Edits to a minibinder against gamma-glutamylcyclotransferase

The target was gamma-glutamylcyclotransferase from Thiotrichaceae.

Target sequence: MACFFGFGSLVNTATHRYQPVTAAKVDGWRRIWVNNKCYEHAFLSVEPDESSAIQGLMAQVPEDDWQELDTREVGYLRRVLTPQEWMTQAHCSDAPAALITSAPTNDTQMYVLQNGEYAQAAKPILWSYLETVLFGYYQWFGPEGVDNFIQSTGAWTSVLDDRSQPIYPRYVPAEGDAAEIIAHKISNLSQTV

Starting binder sequence: SRERRFELIQAFAFAVISFFYNGDRDRLVEYAKEVFGKHEEVGQEFLNELKEIRKNEPDAQEKKLAFFYLFVEFKEKYPEVLGPFAFPPFA

This is the structural model for those sequences.
């Protein structure tokens, strides 16, 4: 059974039904904000970078479900990760999902946006999207995971606050202690542009 | 509404990808009628291009990407038809 490695909204298990899951790290890649001509806002992708690594989530996908996942990720192509590119990682004890305890061999795939460019302010990051992603990272890695996401992601640009009418259809508002922390972090990001 | 348009374009995208995988035209034609509405000639032009992609591109992931860029091309060419639709968000 093949797996995906998620580095954005797929880390938030409220946005999908795939399980079992495990926290993981992918070496030799960095996360970036990208635009392309097909989208009015910035979204996450990855690019090769020998000195970088990405925290994220691996999840098993039933063979019949890849068609639906590919639909979710329509502008992305799947790239097979080698066993050397990834490893399991520690997660918070309160993490919401069951674990994959063994390494998949050659069936772990990561979605990479095609023909993307580094994000620009004219196509901003959606607050609803970023909050969903950061809430996923908080749930798996705690407040340090939120900081790691911000520090390890490149091509940051302006953030559009769309919380009153969310544009991101898979928006999962952060709850509890996470809500204040994430709102503070995003507010600081929107002020640097 | 924005929510209804996202649901419709998601269902249409799934029908396109399903057509690429197994040739299921019934769902594709059904959702194309809803997406293109009264613009039947534009809808038929789009469906013809999808048939060419399925025929000519052997790789499933490349078919999906070709559909993605076809949709963007038609959105630019026919903004009165596809302008209200946005693609679903991502990974």
């Amino acid at each position: 059974m093949a797996c995906f490695f998620g580095f954005g909204s797929l880390v938030n298990t409220a946005t999908h039904r795939y399980q079992p899951v495990t926290a993981a790290k992918v070496d030799g890649w960095r996360r970036i904000w990208v635009n392309n001509k097909c989208y009015e806002h910035a979204f996450l992708s990855v690019e090769p970078d020998e000195s970088s690594a990405i925290q994220g989530l691996m999840a098993q996908v039933p063979e019949d479900d890849w068609q639906e996942l590919d639909t979710r990720e329509v502008g992305y192509l799947r790239r097979v990760l080698t066993p050397q590119e990834w490893m399991t990682q520690a997660h918070c004890s309160d993490a919401p999902a069951a674990l994959i305890t063994s390494a998949p061999t050659n069936d772990t795939q990561m979605y990479v946006l095609q023909n993307g460019e580094y994000a620009q302010a004219a196509k901003p990051i959606l607050w609803s999207y970023l909050e969903t992603v950061l809430f996923g990272y908080y749930q798996w890695f705690g407040p340090e995971g939120v900081d790691n996401f911000i520090q390890s992601t490149g091509a940051w640009t302006s953030v559009l606050d769309d919380r009153s009418q969310p544009i991101y259809p898979r928006y999962v508002p952060a709850e509890g202690d996470a809500a204040e922390i994430i709102a503070h972090k995003i507010s600081n990001l929107s002020q640097t542009v | 509404s924005r929510e209804r348009r996202f649901e419709l374009i998601q269902a249409f995208a799934f029908a396109v990808i399903s057509f690429f995988y197994n040739g299921d035209r019934d769902r594709l034609v059904e959702y194309a009628k809803e997406v293109f509405g009264k613009h039947e000639e534009v809808g038929q032009e789009f469906l013809n291009e999808l048939k060419e992609i399925r025929k000519n591109e052997p790789d499933a992931q490349e078919k999906k990407l070709a559909f993605f860029y076809l949709f963007v091309e038609f959105k630019e060419k026919y903004p009165e038809v596809l302008g209200p639709f946005a693609f679903p968000p991502f990974a």

Every structure and binding outcome described here was computed, and none came from a measurement.

Variant 1. The edit E62I, in helix 4 of the binder, left predicted binding about the same as in the starting design. The glutamate had only grazed target L77, and the isoleucine did likewise. A hydrophobic side chain beside a leucine can help if the two bury each other's surface, but this position probably lay too near the edge of the interface for that. The starting design remained the template, meaning the best design so far and the one on which the next edit was made.

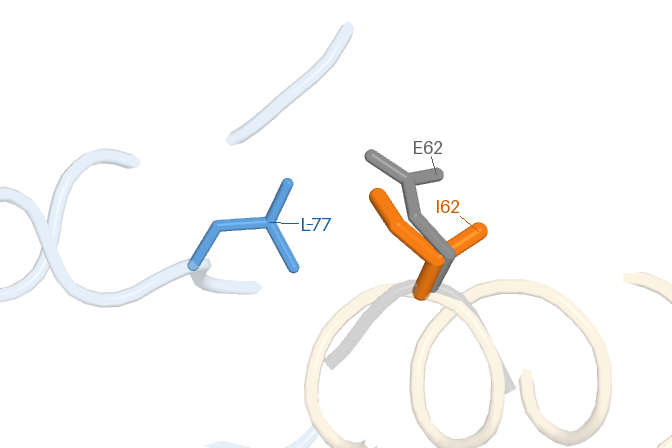
The E62I edit beside target L77, with the old side chain in gray, the new one in orange and the target residue in blue. The close-ups each come from a single predicted structure, whose polar contacts are dashed; the text goes by what most predictions agree on, which may be fewer bonds.

Variant 2. With K64E, also in helix 4, the design ranked worse than the template. The lysine had rested against target D70 and V74, formed a salt bridge with D70, and donated hydrogen bonds to the backbone of target E73 and Y76. An acidic side chain and backbone carbonyl oxygens make a natural site for a positive charge. Glutamate could not be placed with confidence, so its contacts were unknown, but it would be expected to repel D70 and could not donate those hydrogen bonds. The template kept K64.

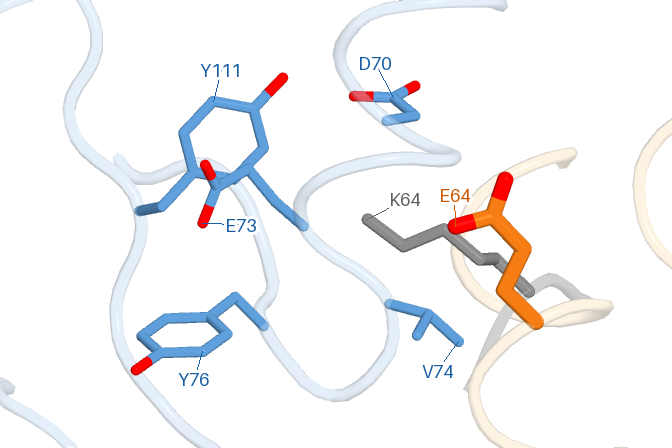
The K64E edit with target D70, E73, V74, Y76 and Y111.

Variant 3. N56T, in binder helix 3, made no appreciable difference to computed binding. Neither the asparagine nor the threonine was in consistent contact with the target. Exchanging one small polar residue for another away from the interface apparently mattered little, and the edit was not carried forward.

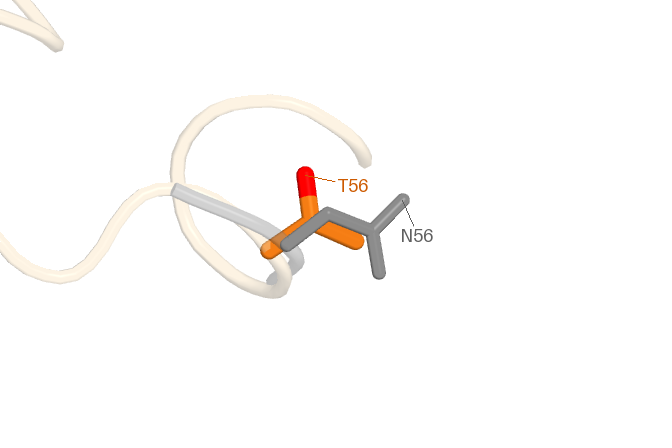
The N56T edit, with no target residue near enough to be drawn.

Variant 4. The F87M variant, edited in the binder's C-terminal loop, ranked about level with the template. Phenylalanine had lain against target V74, while methionine reached both V74 and target Y39. Elsewhere, binder I17 lost its contact with target Q67. Methionine is long, flexible and hydrophobic, which probably let it stand in for the ring without offering anything better. The template was unchanged.

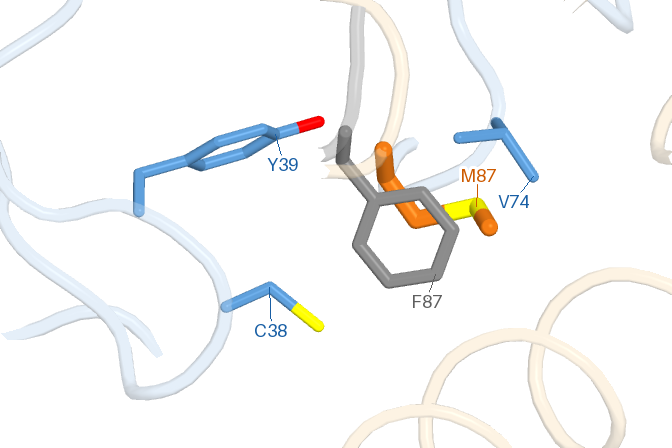
The F87M edit near target C38, Y39 and V74.

Variant 5. Predicted binding was weaker after F6I, in binder helix 1. The phenylalanine had sat against target P169, a favorable pairing of an aromatic face with a proline ring, whereas isoleucine found no lasting partner. Binder F14 and I17 also lost contact with target Q67, as did binder F68 with target V74. New contacts appeared, including a backbone hydrogen bond between binder F87 and target C38, but did not compensate. The shorter, branched side chain probably could not reach the proline and let the binder shift, so F6 stayed.

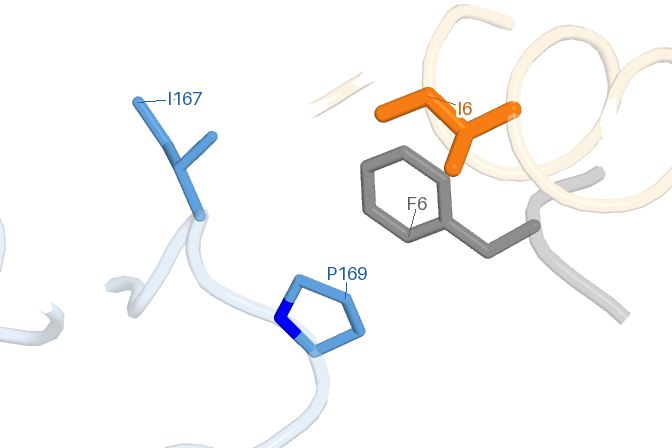
The F6I edit with target I167 and P169.

Variant 6. I9L, a little further along helix 1, ranked better than the template. Neither side chain had a steady partner on the target, and the differences appeared in the binder's C-terminal loop. There P89 gained contact with target Y129 and F90 with target E73, while the backbone of A91 lost a hydrogen bond to Y129. Leucine generally suits a helix better than isoleucine and may have adjusted the binder's own packing, but the contacts did not establish a cause. The I9L design became the template.

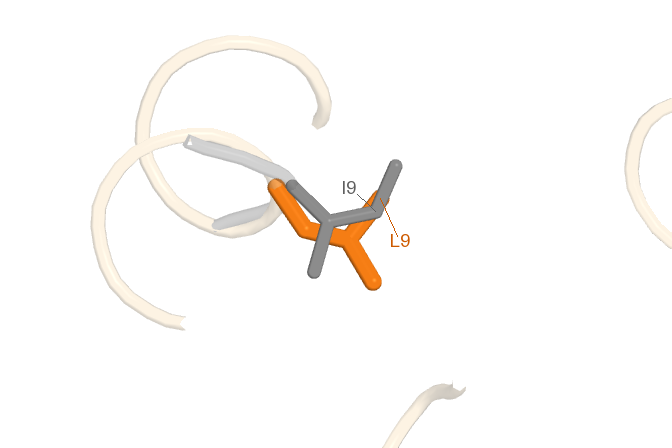
The I9L edit, which had no target residue close enough to show.

Variant 7. Computed binding went down sharply with F14D, in helix 1. In the template, the phenylalanine had spread across Q67, E68 and T71 on a target helix, but aspartate merely brushed T71. Binder P89 also lost contact with target Y129 and Y168. Even polar residues like those on this helix have carbon atoms that a broad ring can cover. The edit probably cost that buried surface while also bringing a negative charge near target E68. It was discarded.

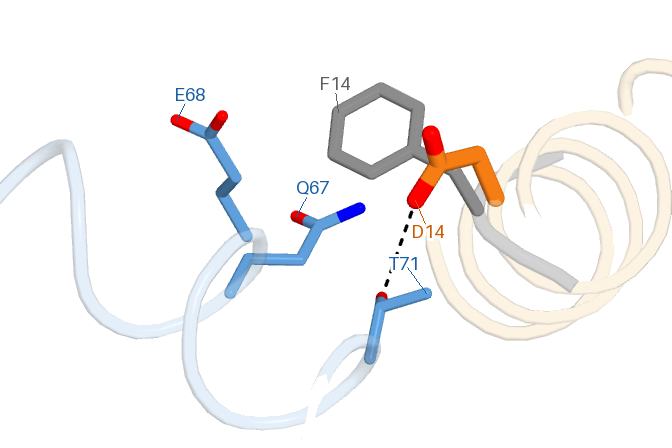
The F14D edit facing target Q67, E68 and T71.

Variant 8. E76H, in binder helix 4, was expected to hurt binding. The glutamate had made only glancing contact with target K37, and histidine had no regular contact at all. Farther away, binder R2, P89 and F90 lost their respective contacts with target I167, Y129 and E73. Opposite charges attract without close packing, so losing a loose attraction to the lysine may have mattered, although so marginal a contact was thin evidence. The template retained its glutamate.

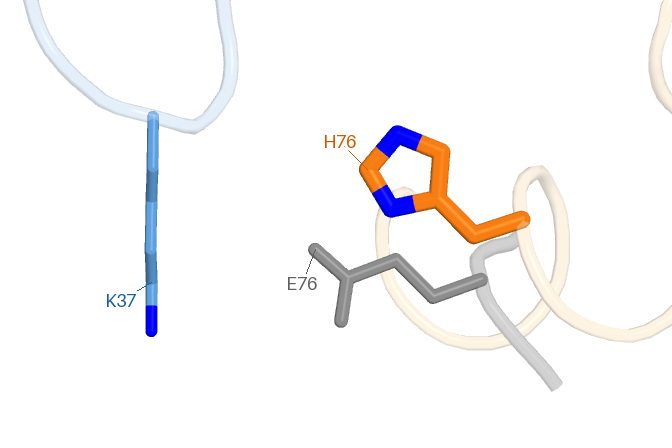
The E76H edit beside target K37.

Variant 9. The loop edit F87Y gave a design predicted to bind worse. In this template the phenylalanine touched target Y39 and V74, whereas tyrosine left V74 and lay against target C38, Y39 and E40. The neighboring binder residues rearranged too: P88 lost target P169, P89 lost target Y129, and F90 picked up target Y168 and P169. The added hydroxyl may have drawn the ring toward more polar surroundings, away from the valine that methionine had still reached. The edit was not kept.

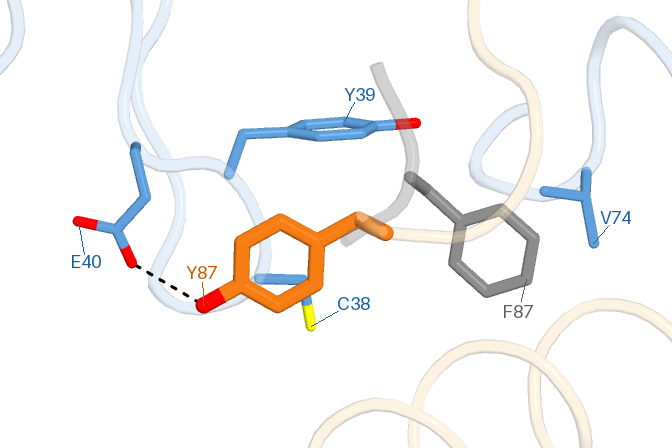
The F87Y edit among target C38, Y39, E40 and V74.

Variant 10. S18H, in helix 1, ranked worse than the template. Serine had only just reached target Q67, and histidine formed a hydrogen bond to it. Meanwhile binder P89 and F90 lost their contacts with target Y129 and E73, and binder A91 regained its backbone hydrogen bond to Y129, reversing the changes seen with I9L. The local contacts did not explain the outcome, though an exposed hydrogen bond often earns little because it replaces bonds to water. Serine was retained.

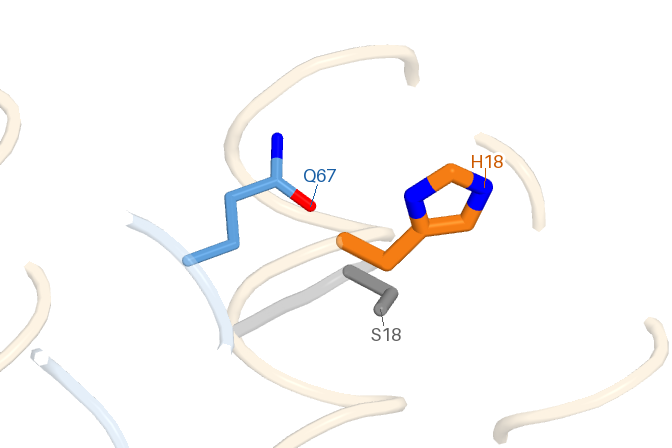
The S18H edit next to target Q67.

Variant 11. When P89A was made in the C-terminal loop, computed binding went down. Proline had nestled among target F43, L126, Y129 and Y168, a largely aromatic group. Alanine kept F43 but otherwise touched target Y39 and Y76. Next door, binder F90 gained a backbone hydrogen bond to target S9 but came away from target E73 and Y76. Proline both supplies a nonpolar ring and restricts the backbone, and the loss of either property could have unsettled the loop. P89 remained in the template.

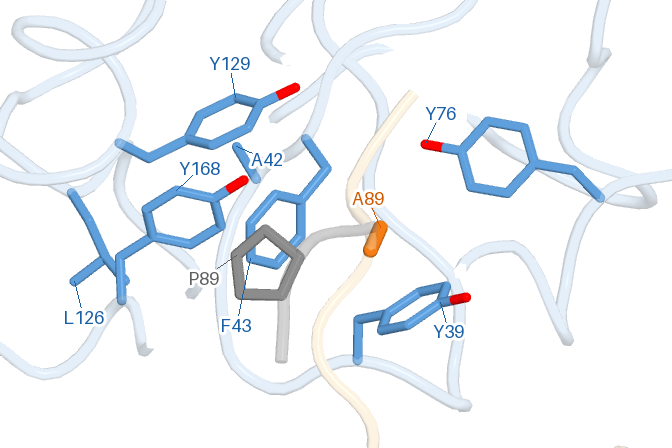
The P89A edit with surrounding target residues, including Y39, F43, Y76, L126, Y129 and Y168.

Variant 12. F90V, at the next loop position, weakened predicted binding. Like the phenylalanine before it, valine contacted target E73 and Y76, and its backbone added a hydrogen bond to target Y129. The contacts alone therefore did not account for the result. One possibility was that the short side chain filled less of the site and offered no new interaction of its own in exchange. The edit was dropped.

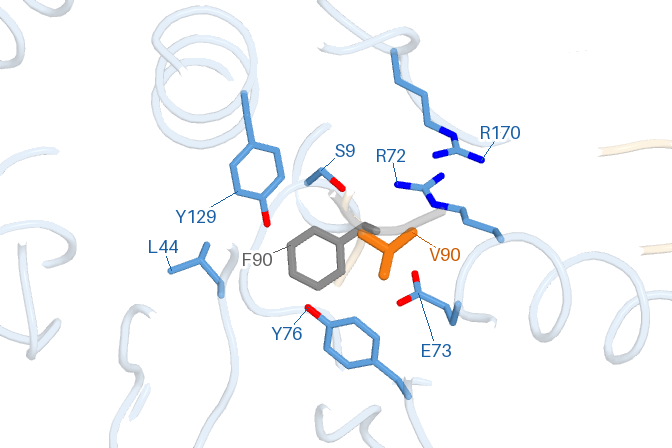
The F90V edit with nearby target residues, including R72, E73, Y76, Y129 and R170.

Variant 13. With L65V, in helix 4, the design was predicted to bind better. Leucine had contacted target G75, L77 and Q114, while valine settled against target Y76 and L77. The smaller side chain preserved the hydrophobic contact with L77 and may have let the helix sit more comfortably against this stretch of the target. Since valine is usually less favorable in a helix, improved fit seemed a likelier reason than improved helix stability. The template now carried I9L+L65V.

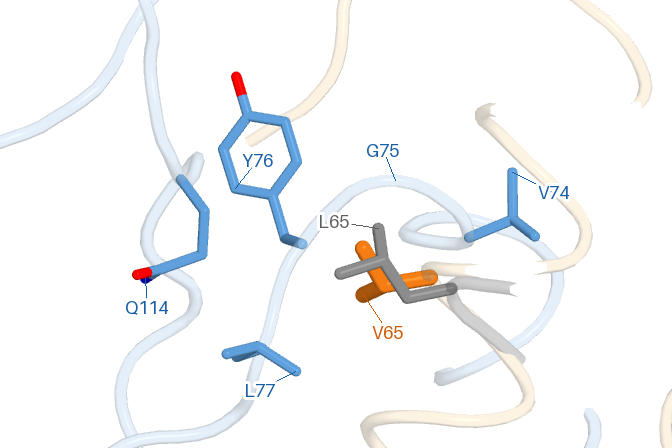
The L65V edit with target V74, G75, Y76, L77 and Q114.

Variant 14. F87L, back in the loop, ranked far worse than the new template. Phenylalanine had leaned on target V74, and leucine touched target Y39 instead. Elsewhere, binder V65 lost target Y76, and binder S18 lost the hydrogen bond it made to target Q67 in this template, although binder Y21 and Y69 gained hydrogen bonds to target D70 and N115. Both tyrosine and leucine had left V74, whereas the tolerated methionine had kept it. This suggested that reaching the valine mattered more than hydrophobicity alone, but did not explain the size of the drop. F87 stayed.

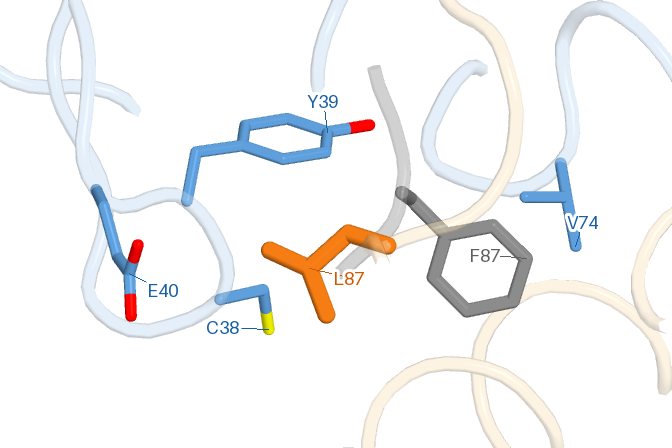
The F87L edit near target C38, Y39, E40 and V74.

Variant 15. Computed binding went up with the loop edit F90E. In this template, phenylalanine had lain among target F43, E73, V74, G75 and Y76. Glutamate formed salt bridges with target R72 and R170 and hydrogen bonds with target S9 and Y168, while its backbone bonded to that of S9 and kept a hydrogen bond to target Y129. Binder A91 switched its backbone pairing from target S9 to F7, and binder Y69 gained a hydrogen bond to target N36. The new charge sat close to target E73, but the arginines and hydroxyl groups apparently outweighed that repulsion. Unlike valine, glutamate offered polar interactions in return for the lost ring. The edit was kept.

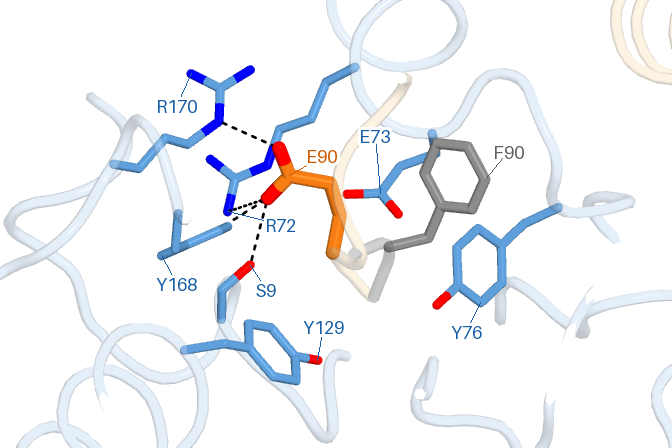
The F90E edit with target S9, R72, E73, Y76, Y129, Y168 and R170.

The best design overall carried I9L+L65V+F90E. It ranked far better than the starting design, and its interface was predicted with confidence.

Final binder sequence: SRERRFELLQAFAFAVISFFYNGDRDRLVEYAKEVFGKHEEVGQEFLNELKEIRKNEPDAQEKKVAFFYLFVEFKEKYPEVLGPFAFPPEA

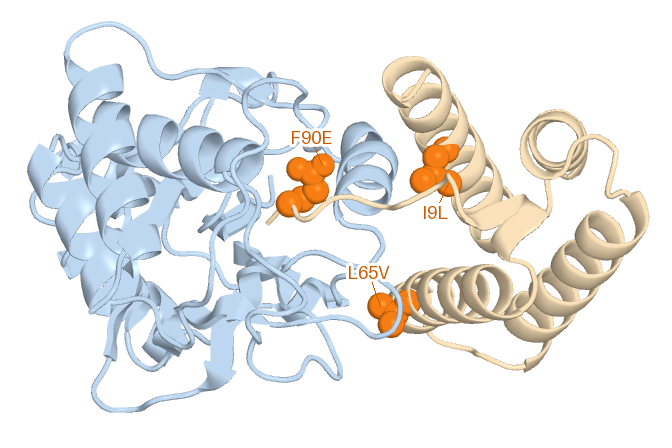
The whole final complex, with the target in pale blue, the binder in pale orange and the side chains changed by I9L+L65V+F90E as orange spheres.

Taken together, the predictions favored a binder that met this target with helix 1, helix 4 and the C-terminal loop. On helix 1, they favored aromatic rings at position 6, against target P169, and at position 14, across target Q67, E68 and T71, with leucine at position 9 apparently helping indirectly. On helix 4, they favored a positive charge at position 64, beside target D70, and a compact hydrophobic residue at position 65, against target L77. Binder Q61, F68 and Y69 also contributed to the modelled interface, but were never varied.

In the loop, the predictions favored a nonpolar side chain at position 87 that could reach target V74, either phenylalanine or methionine. They also favored proline at position 89 among the target's aromatic residues, and glutamate at position 90 between target R72 and R170. The edits to avoid for predicted binding were reversing the charge at binder position 64, trading the rings at 6 and 14 for a shorter or acidic side chain, and placing tyrosine or leucine at 87, alanine at 89, valine at 90, or histidine at 18 or 76.